# Editing a minibinder against inosine/xanthosine triphosphatase

The target, inosine/xanthosine triphosphatase from an unclassified Clostridium: MKILIGTKNKGKIEGAKRAFEKYFKDVTIEGISVESEVADQPVNDEILQGAKNRVKNLKKYAEENMIEADFFVAMESGITDKFGTWLNLTTVYIENKAEEGAVGFGPAYPIPDRYIDEIRKKELSYVLAKLFESKELKAPQGGIFQLSHGQVTRIDLAEQAFLMALTCFINGGIWK

The starting minibinder, 76 residues long: MRPLTVEDIFENQDKLMEMVKEELAGRDSDIDTNDSGEFRFNVLRAAVQLLRRAGDGSLRSVDDLSADDIIDIIQQ

Co-folded model of the target and the binder:
Amino acid sequence: MKILIGTKNKGKIEGAKRAFEKYFKDVTIEGISVESEVADQPVNDEILQGAKNRVKNLKKYAEENMIEADFFVAMESGITDKFGTWLNLTTVYIENKAEEGAVGFGPAYPIPDRYIDEIRKKELSYVLAKLFESKELKAPQGGIFQLSHGQVTRIDLAEQAFLMALTCFINGGIWK
Amino acid sequence: MRPLTVEDIFENQDKLMEMVKEELAGRDSDIDTNDSGEFRFNVLRAAVQLLRRAGDGSLRSVDDLSADDIIDIIQQ
Repeated sequence: MKILIGTKNKGKIEGAKRAFEKYFKDVTIEGISVESEVADQPVNDEILQGAKNRVKNLKKYAEENMIEADFFVAMESGITDKFGTWLNLTTVYIENKAEEGAVGFGPAYPIPDRYIDEIRKKELSYVLAKLFESKELKAPQGGIFQLSHGQVTRIDLAEQAFLMALTCFINGGIWK
Repeated sequence: MRPLTVEDIFENQDKLMEMVKEELAGRDSDIDTNDSGEFRFNVLRAAVQLLRRAGDGSLRSVDDLSADDIIDIIQQ
């Protein structure tokens, strides 16, 4: 089972690998750095669009380099207020060889309203790095690891998002 | 000129990211500059670590931080 993922981020790659290994044997995954073609801090509709754009660019890379894969996948995180409060949301987009696509969301978590303007200008990662500076910059498991006091990692969020998207592909013809 | 501070690092983050991207352009690395949030976080973390390791006030500008040393910390 060959998977291309639109990132070289090791935590995202590991999360994707863990999810696919629950359902498929002999999983190999290759990370390719591709552009999202959305803002550096995705907001609302930009989150899914960024993931889809990464898959589009990943498929172009694979065609140009004559790489065969069974799945093309990407993930994109961003912020959303579509549910009446500001949340960080991780989105996964998966396509198979037949260009059949699926979306999955990871667990969302709240973002304080008072930082939204700064996050939109400078990204969530900047704001979190600045806030945690007072405590020491030594836990690179993503901001969720610090916010959850060590209970959730970026790998965990990625794995859950990929598992959700995979439900479409592992249940026979239900999604016809 | 006064010693470099952590606040100076955060205020000059875009310059630091550009310095690191320029250094990476000539090499094969696992650092994904298209994952902007992770890249930004790691550059800031590494730059703060370098500042704290120096500890003697010898660093006066973000230009005194080595992009190569930043990359080494990111890859540890």

The site has two main parts. A polar patch, including target Thr7, Lys8, Asn9, Lys12, Ser33 and Arg154, meets a binder loop and the start of binder helix 2. A helical stretch bearing target Tyr126, Ala129, Lys130 and Glu133 faces binder helices 1 and 2.

All structures and outcomes here are computed predictions, not measurements. Each variant edits the best binder so far, called the baseline.

## 1. p.Phe10Tyr and p.Glu38Tyr

This variant behaves as a severely compromised binder in the prediction. In the baseline, binder Phe10 on helix 1 rests against target Tyr126, Ala129 and Lys130, while binder Glu38 on helix 2 pairs with target Arg154. The edits add a hydroxyl to the first and remove the charge from the second. No reliable pose emerges to show which matters, and neither is kept.

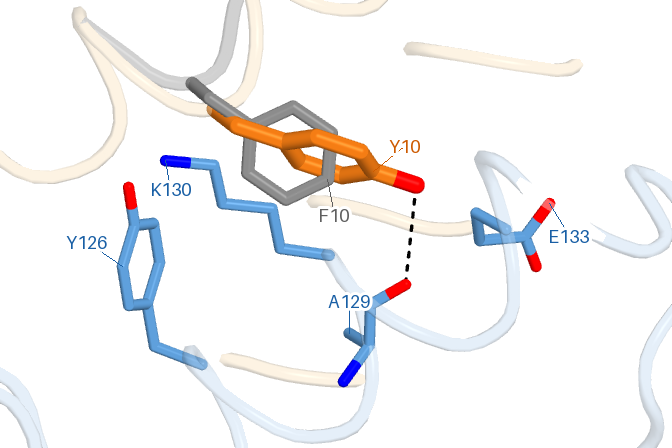
Binder p.Phe10Tyr, with the old side chain gray, the new one orange, and target Tyr126, Ala129, Lys130 and Glu133 blue. Throughout, dashed lines are the polar contacts of just the one model drawn; the text follows the consensus of the predictions, so the two can differ.

## 2. p.Asp35Glu and p.Arg40His

With these edits, predicted binding appears diminished. In the binder loop, Glu35 keeps the salt bridge to target Lys12 but hydrogen-bonds to target Thr7 instead of Asn9. On helix 2, His40 still touches target Glu123, but lacks arginine's salt bridge to it and its contact with target Tyr126. Histidine is shorter and mostly neutral, which may contribute. The baseline stands.

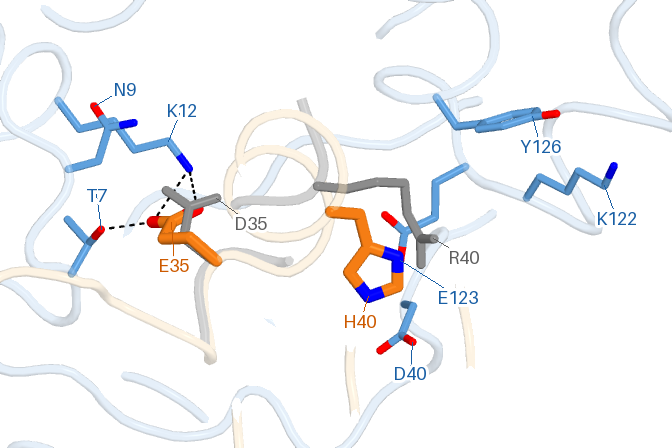
Binder p.Asp35Glu and p.Arg40His, with target Thr7, Asn9, Lys12, Glu123 and Tyr126.

## 3. p.Phe10Met and p.Asp32Phe

This pair makes for a far worse predicted binder and is dropped. Binder Asp32 ties the loop down with hydrogen bonds to target Thr7, Ser33 and the Lys8 backbone, which a phenylalanine side chain cannot make. Met10 meanwhile gives up an aromatic ring. Either loss could matter, but the variant cannot be placed with confidence.

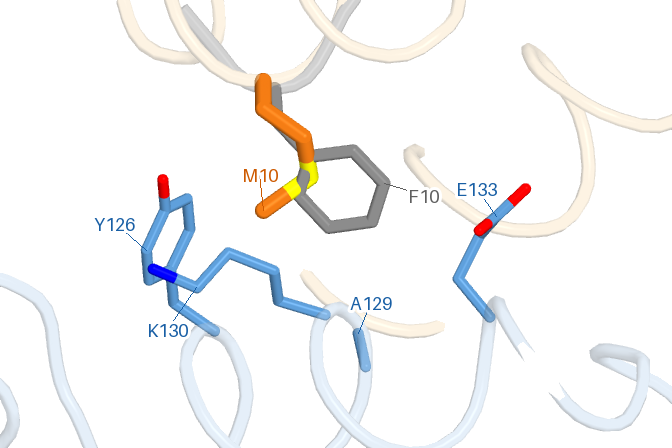
Binder p.Phe10Met, overlaid on the earlier pose beside target Tyr126, Ala129 and Lys130.

## 4. p.Glu23Ala and p.Glu38Asp

The predicted affinity for this pair is improved. Binder Asp38 retains the salt bridge to target Arg154 and adds a hydrogen bond to target Asn9, while binder Ser36 gains one to the backbone of target Asp40. The shorter acid may fit this patch better. Binder position 23, on helix 1, makes no lasting contact either way, though alanine could help by favoring the helix. Both edits join the baseline.

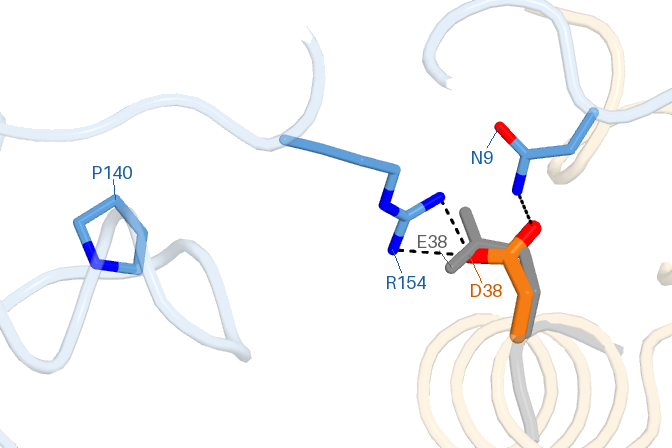
Binder p.Glu38Asp, with target Asn9, Pro140 and Arg154.

## 5. p.Phe10Ile and p.Asp32Trp

This variant is expected to bind far less avidly than the baseline. Tryptophan puts a bulky ring where binder Asp32 makes its hydrogen bonds, and isoleucine replaces the flat ring beside target Tyr126 with a branched chain. With no trustworthy pose, these remain only plausible causes. Both edits are discarded.

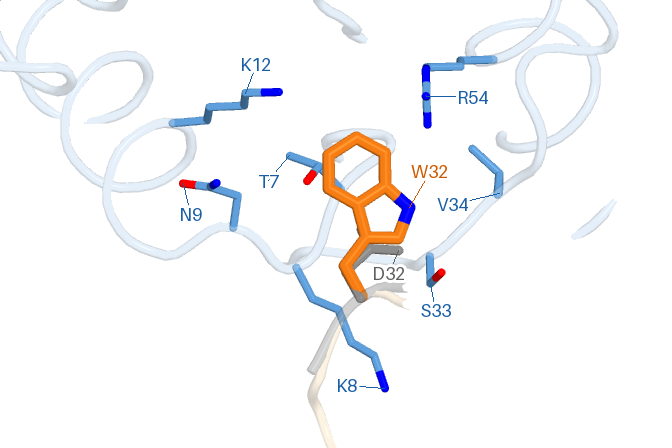
Binder p.Asp32Trp, overlaid on the earlier pose beside target Thr7, Lys8 and Ser33.

## 6. p.Gln13Ala and p.Arg40Ile

The variant behaves as an improved binder in the model. On binder helix 1, Ala13 touches target Tyr126 as glutamine does. Binder Ile40 loses the salt bridge to target Glu123 yet still lies against Glu123 and Tyr126, so that charge pair seems dispensable.

The backbone of binder Phe10 gains a hydrogen bond to target Tyr126, while binder Ser36 and Gly37 lose theirs to target Asp40 and Glu123, respectively. The smaller side chains may let the helices settle around the tyrosine. Both edits carry forward.

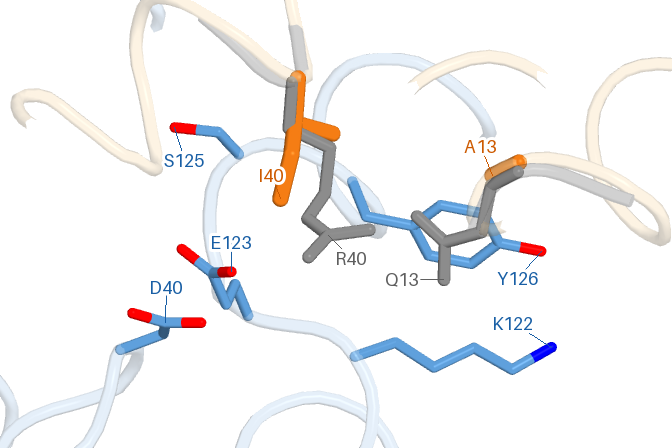
Binder p.Arg40Ile and p.Gln13Ala, with target Glu123, Ser125 and Tyr126.

## 7. p.Asp38His and p.Asn42Phe

In the presence of these edits, computed binding appears greatly diminished. Binder His38 touches target Asn9 but forfeits the salt bridge to target Arg154. On helix 2, Phe42 reaches target Pro140, where asparagine has no stable partner. The new packing probably cannot repay the lost charge pair, and the baseline is retained.

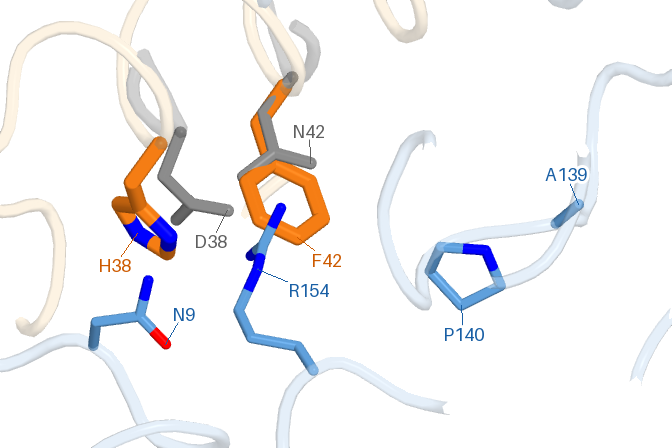
Binder p.Asp38His and p.Asn42Phe, with target Asn9, Pro140 and Arg154.

## 8. p.Phe10Ile and p.Ile40Ala

Against the target, these edits make for a much worse predicted binder. Binder Ile10 keeps the backbone hydrogen bond, but its side chain meets target Lys130 and Glu133, leaving Tyr126 and Ala129. Binder Ala40 only grazes Tyr126. Uncovering that target ring seems to outweigh gains elsewhere, including a salt bridge from binder Asp14 to target Lys122. Neither edit is kept.

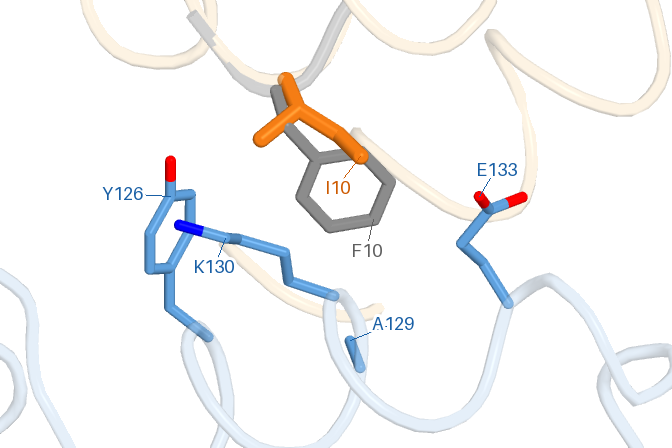
Binder p.Phe10Ile, with target Tyr126, Ala129, Lys130 and Glu133.

## 9. p.Phe10Met and p.Leu44Ala

Computed affinity for this pair is severely compromised. The side chain of binder Met10 contacts only target Lys130, and Ala44 on helix 2 loses leucine's contact with target Tyr126. Binder Gly37 also loses its backbone hydrogen bond to target Ser125. Thinner packing around the tyrosine is again a likely cause, and the baseline stays.

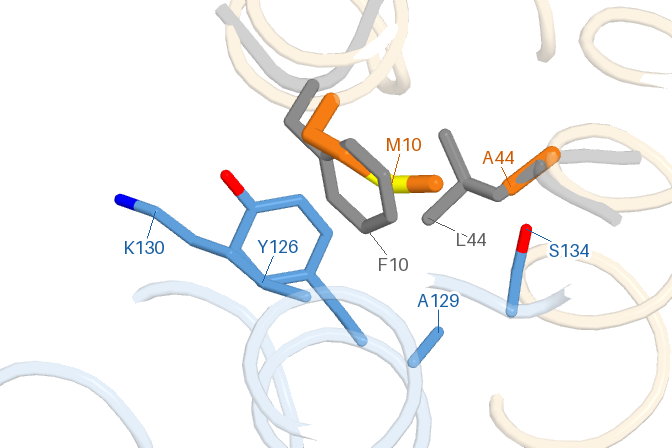
Binder p.Phe10Met and p.Leu44Ala, with target Tyr126, Ala129 and Lys130.

## 10. p.Val43Thr and p.Arg45Met

This binder is predicted to bind more avidly than the baseline. On binder helix 2, Arg45 only brushes target Ala139, whereas Met45 nestles against target Ala129, Glu133 and Leu137. Binder Leu44 also gains contact with Ala129. A flexible nonpolar chain appears to suit this surface. Binder position 43 has no persistent contact before or after, but an indirect contribution is possible. Both edits enter the baseline.

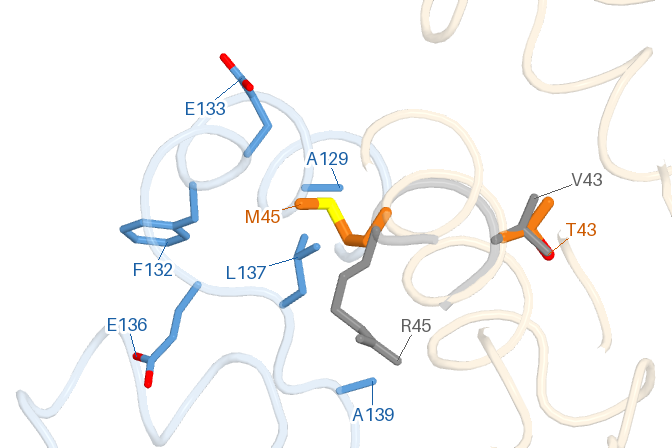
Binder p.Arg45Met and p.Val43Thr, with target Ala129, Glu133 and Leu137.

## 11. p.Ser36Pro and p.Met45Val

As modelled, this variant behaves as a badly compromised binder. Proline lacks the hydroxyl of binder Ser36, a residue that hydrogen-bonds to target Asp40 from the start of helix 2. Valine has less reach than Met45 and is less suited to a helix. The pose is too uncertain to confirm either explanation, and both edits are dropped.

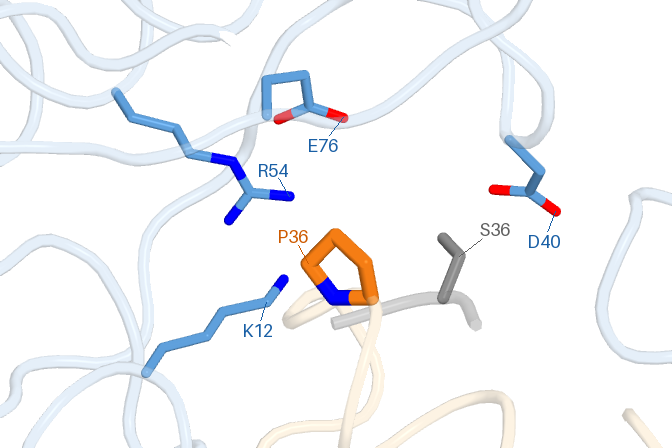
Binder p.Ser36Pro, overlaid on the earlier pose beside target Lys12, Asp40 and Arg54.

## 12. p.Asp30Ser and p.Arg52Lys

With this pair, predicted binding appears diminished. Arg52, on binder helix 2, holds target Glu133 through a salt bridge and a hydrogen bond to its backbone. Lys52 keeps the charge but makes neither, suggesting that arginine's reach and forked tip matter. Binder loop position 30 only skims the target in either form. The baseline holds.

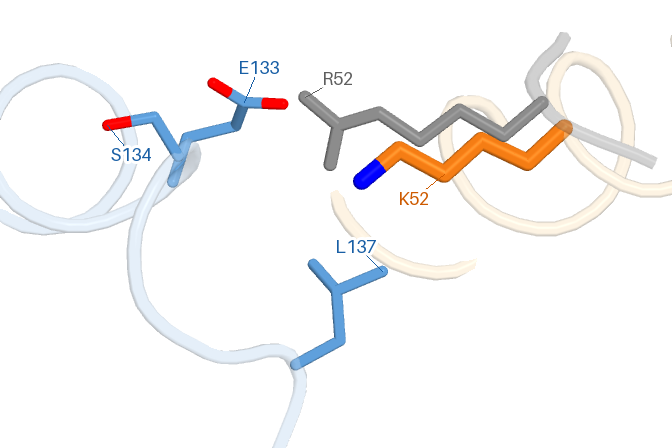
Binder p.Arg52Lys, with target Glu133, Ser134 and Leu137.

## 13. p.Ser36Thr and p.Leu44Met

These edits make for an essentially unchanged binder in the prediction. Binder Thr36 touches target Asp40 without the hydrogen bond, and Met44 loses most of leucine's packing. Binder Phe41, however, gains contacts with target Phe132, Pro140 and Gln141, which may compensate. The edits are not adopted.

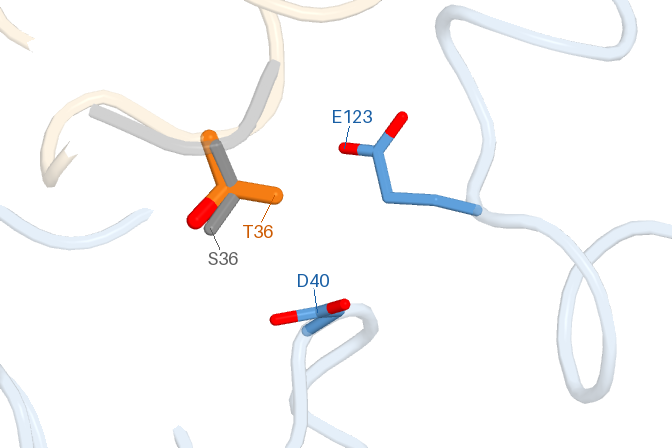
Binder p.Ser36Thr, with target Asp40 and Glu123.

## 14. p.Val6His and p.Phe10Ile

Predicted affinity here is heavily compromised. On binder helix 1, His6 loses valine's contact with target Glu133, and Ile10 keeps target Tyr126 and Lys130 but loses Ala129 and Glu133. Binder Asp35 also lets go of target Asn9, so both parts of the site seem loosened. The baseline remains.

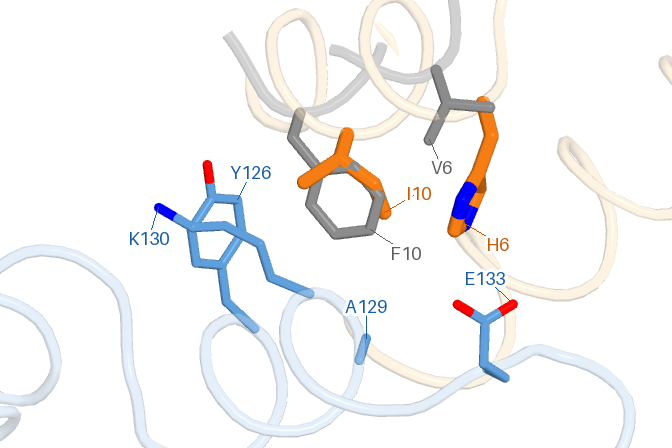
Binder p.Phe10Ile and p.Val6His, with target Tyr126, Ala129, Lys130 and Glu133.

## 15. p.Ser29Gly and p.Asn42Val

This variant is expected to bind much less avidly than the baseline. In the binder loop, Gly29 loses the backbone hydrogen bond to target Lys8, perhaps because glycine adds flexibility. Binder Val42 scarcely reaches target Ala139, which Asn42 contacts in the current baseline. These modest changes do not fully explain so large a drop. Neither edit is retained.

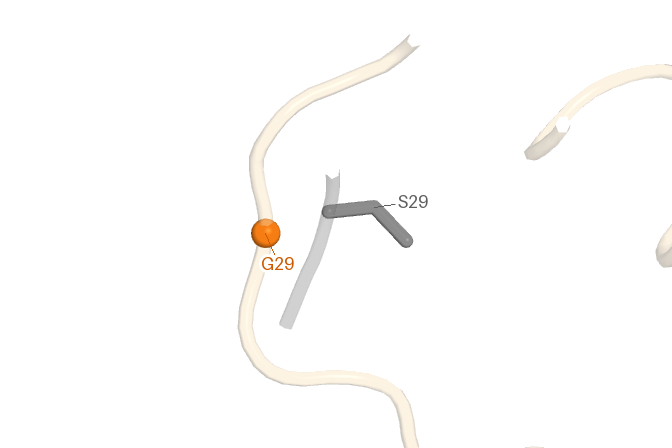
Binder p.Ser29Gly, with no target residue near enough to be drawn.

## 16. p.Phe10Ile and p.Gln49Asn

The variant behaves as a greatly compromised binder in the model. Binder Ile10 loses the backbone hydrogen bond to target Tyr126 and the contacts with target Ala129 and Glu133. Binder Leu44 comes away from Tyr126 and Ala129 too. On helix 2, Asn49 gives up only a glancing contact with target Leu137, so the missing ring is the likelier cause. Both edits are set aside.

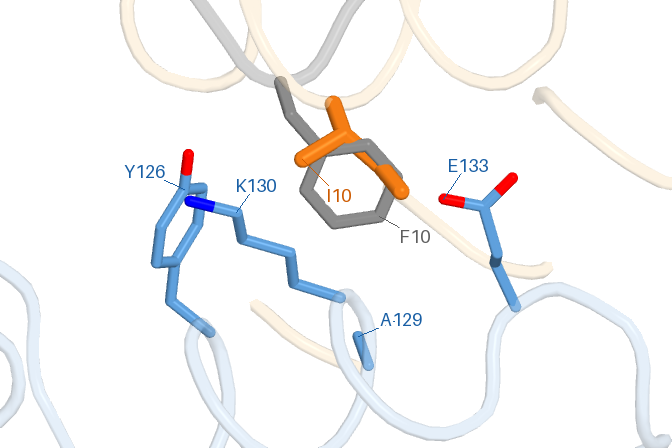
Binder p.Phe10Ile, beside target Tyr126, Ala129, Lys130 and Glu133.

## The final design and what the target wants

The best design is variant 10: MRPLTVEDIFENADKLMEMVKEALAGRDSDIDTNDSGDFIFNTLMAAVQLLRRAGDGSLRSVDDLSADDIIDIIQQ

It carries p.Gln13Ala, p.Glu23Ala, p.Glu38Asp, p.Arg40Ile, p.Val43Thr and p.Arg45Met. Its predicted binding is far better than the starting design's, and its interface is modelled with confidence.

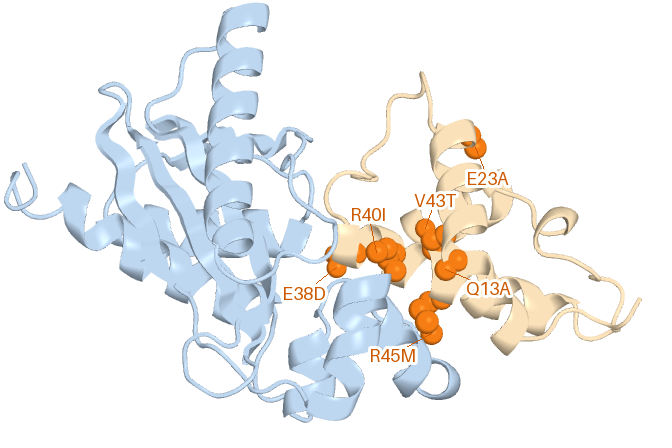
The final complex, with the target pale blue, the binder pale orange and side chains that differ from the start as orange spheres.

Because the edits come in pairs, preferences at single positions are inferences. At the polar patch, the predictions favor short acids and small polar residues: binder Asp32 against target Thr7 and Ser33, binder Asp35 against target Lys12, and binder Asp38 against target Arg154. Binder Ser29, Asn34, Ser36 and Gly37 add hydrogen bonds.

From target Tyr126 to Leu137, they favor nonpolar cover from binder Val6, Phe10, Ala13, Ile40, Phe41, Leu44 and Met45, with binder Arg52 securing target Glu133. Threonine at binder position 36 and methionine at 44 are tolerated together.

The predictions argue most consistently against replacing binder Phe10, since every variant that does so fares far worse. They also caution against rings at binder positions 32 and 38, glycine at 29, proline at 36, lysine at 52, and trimming the nonpolar side chains at 40, 44 and 45.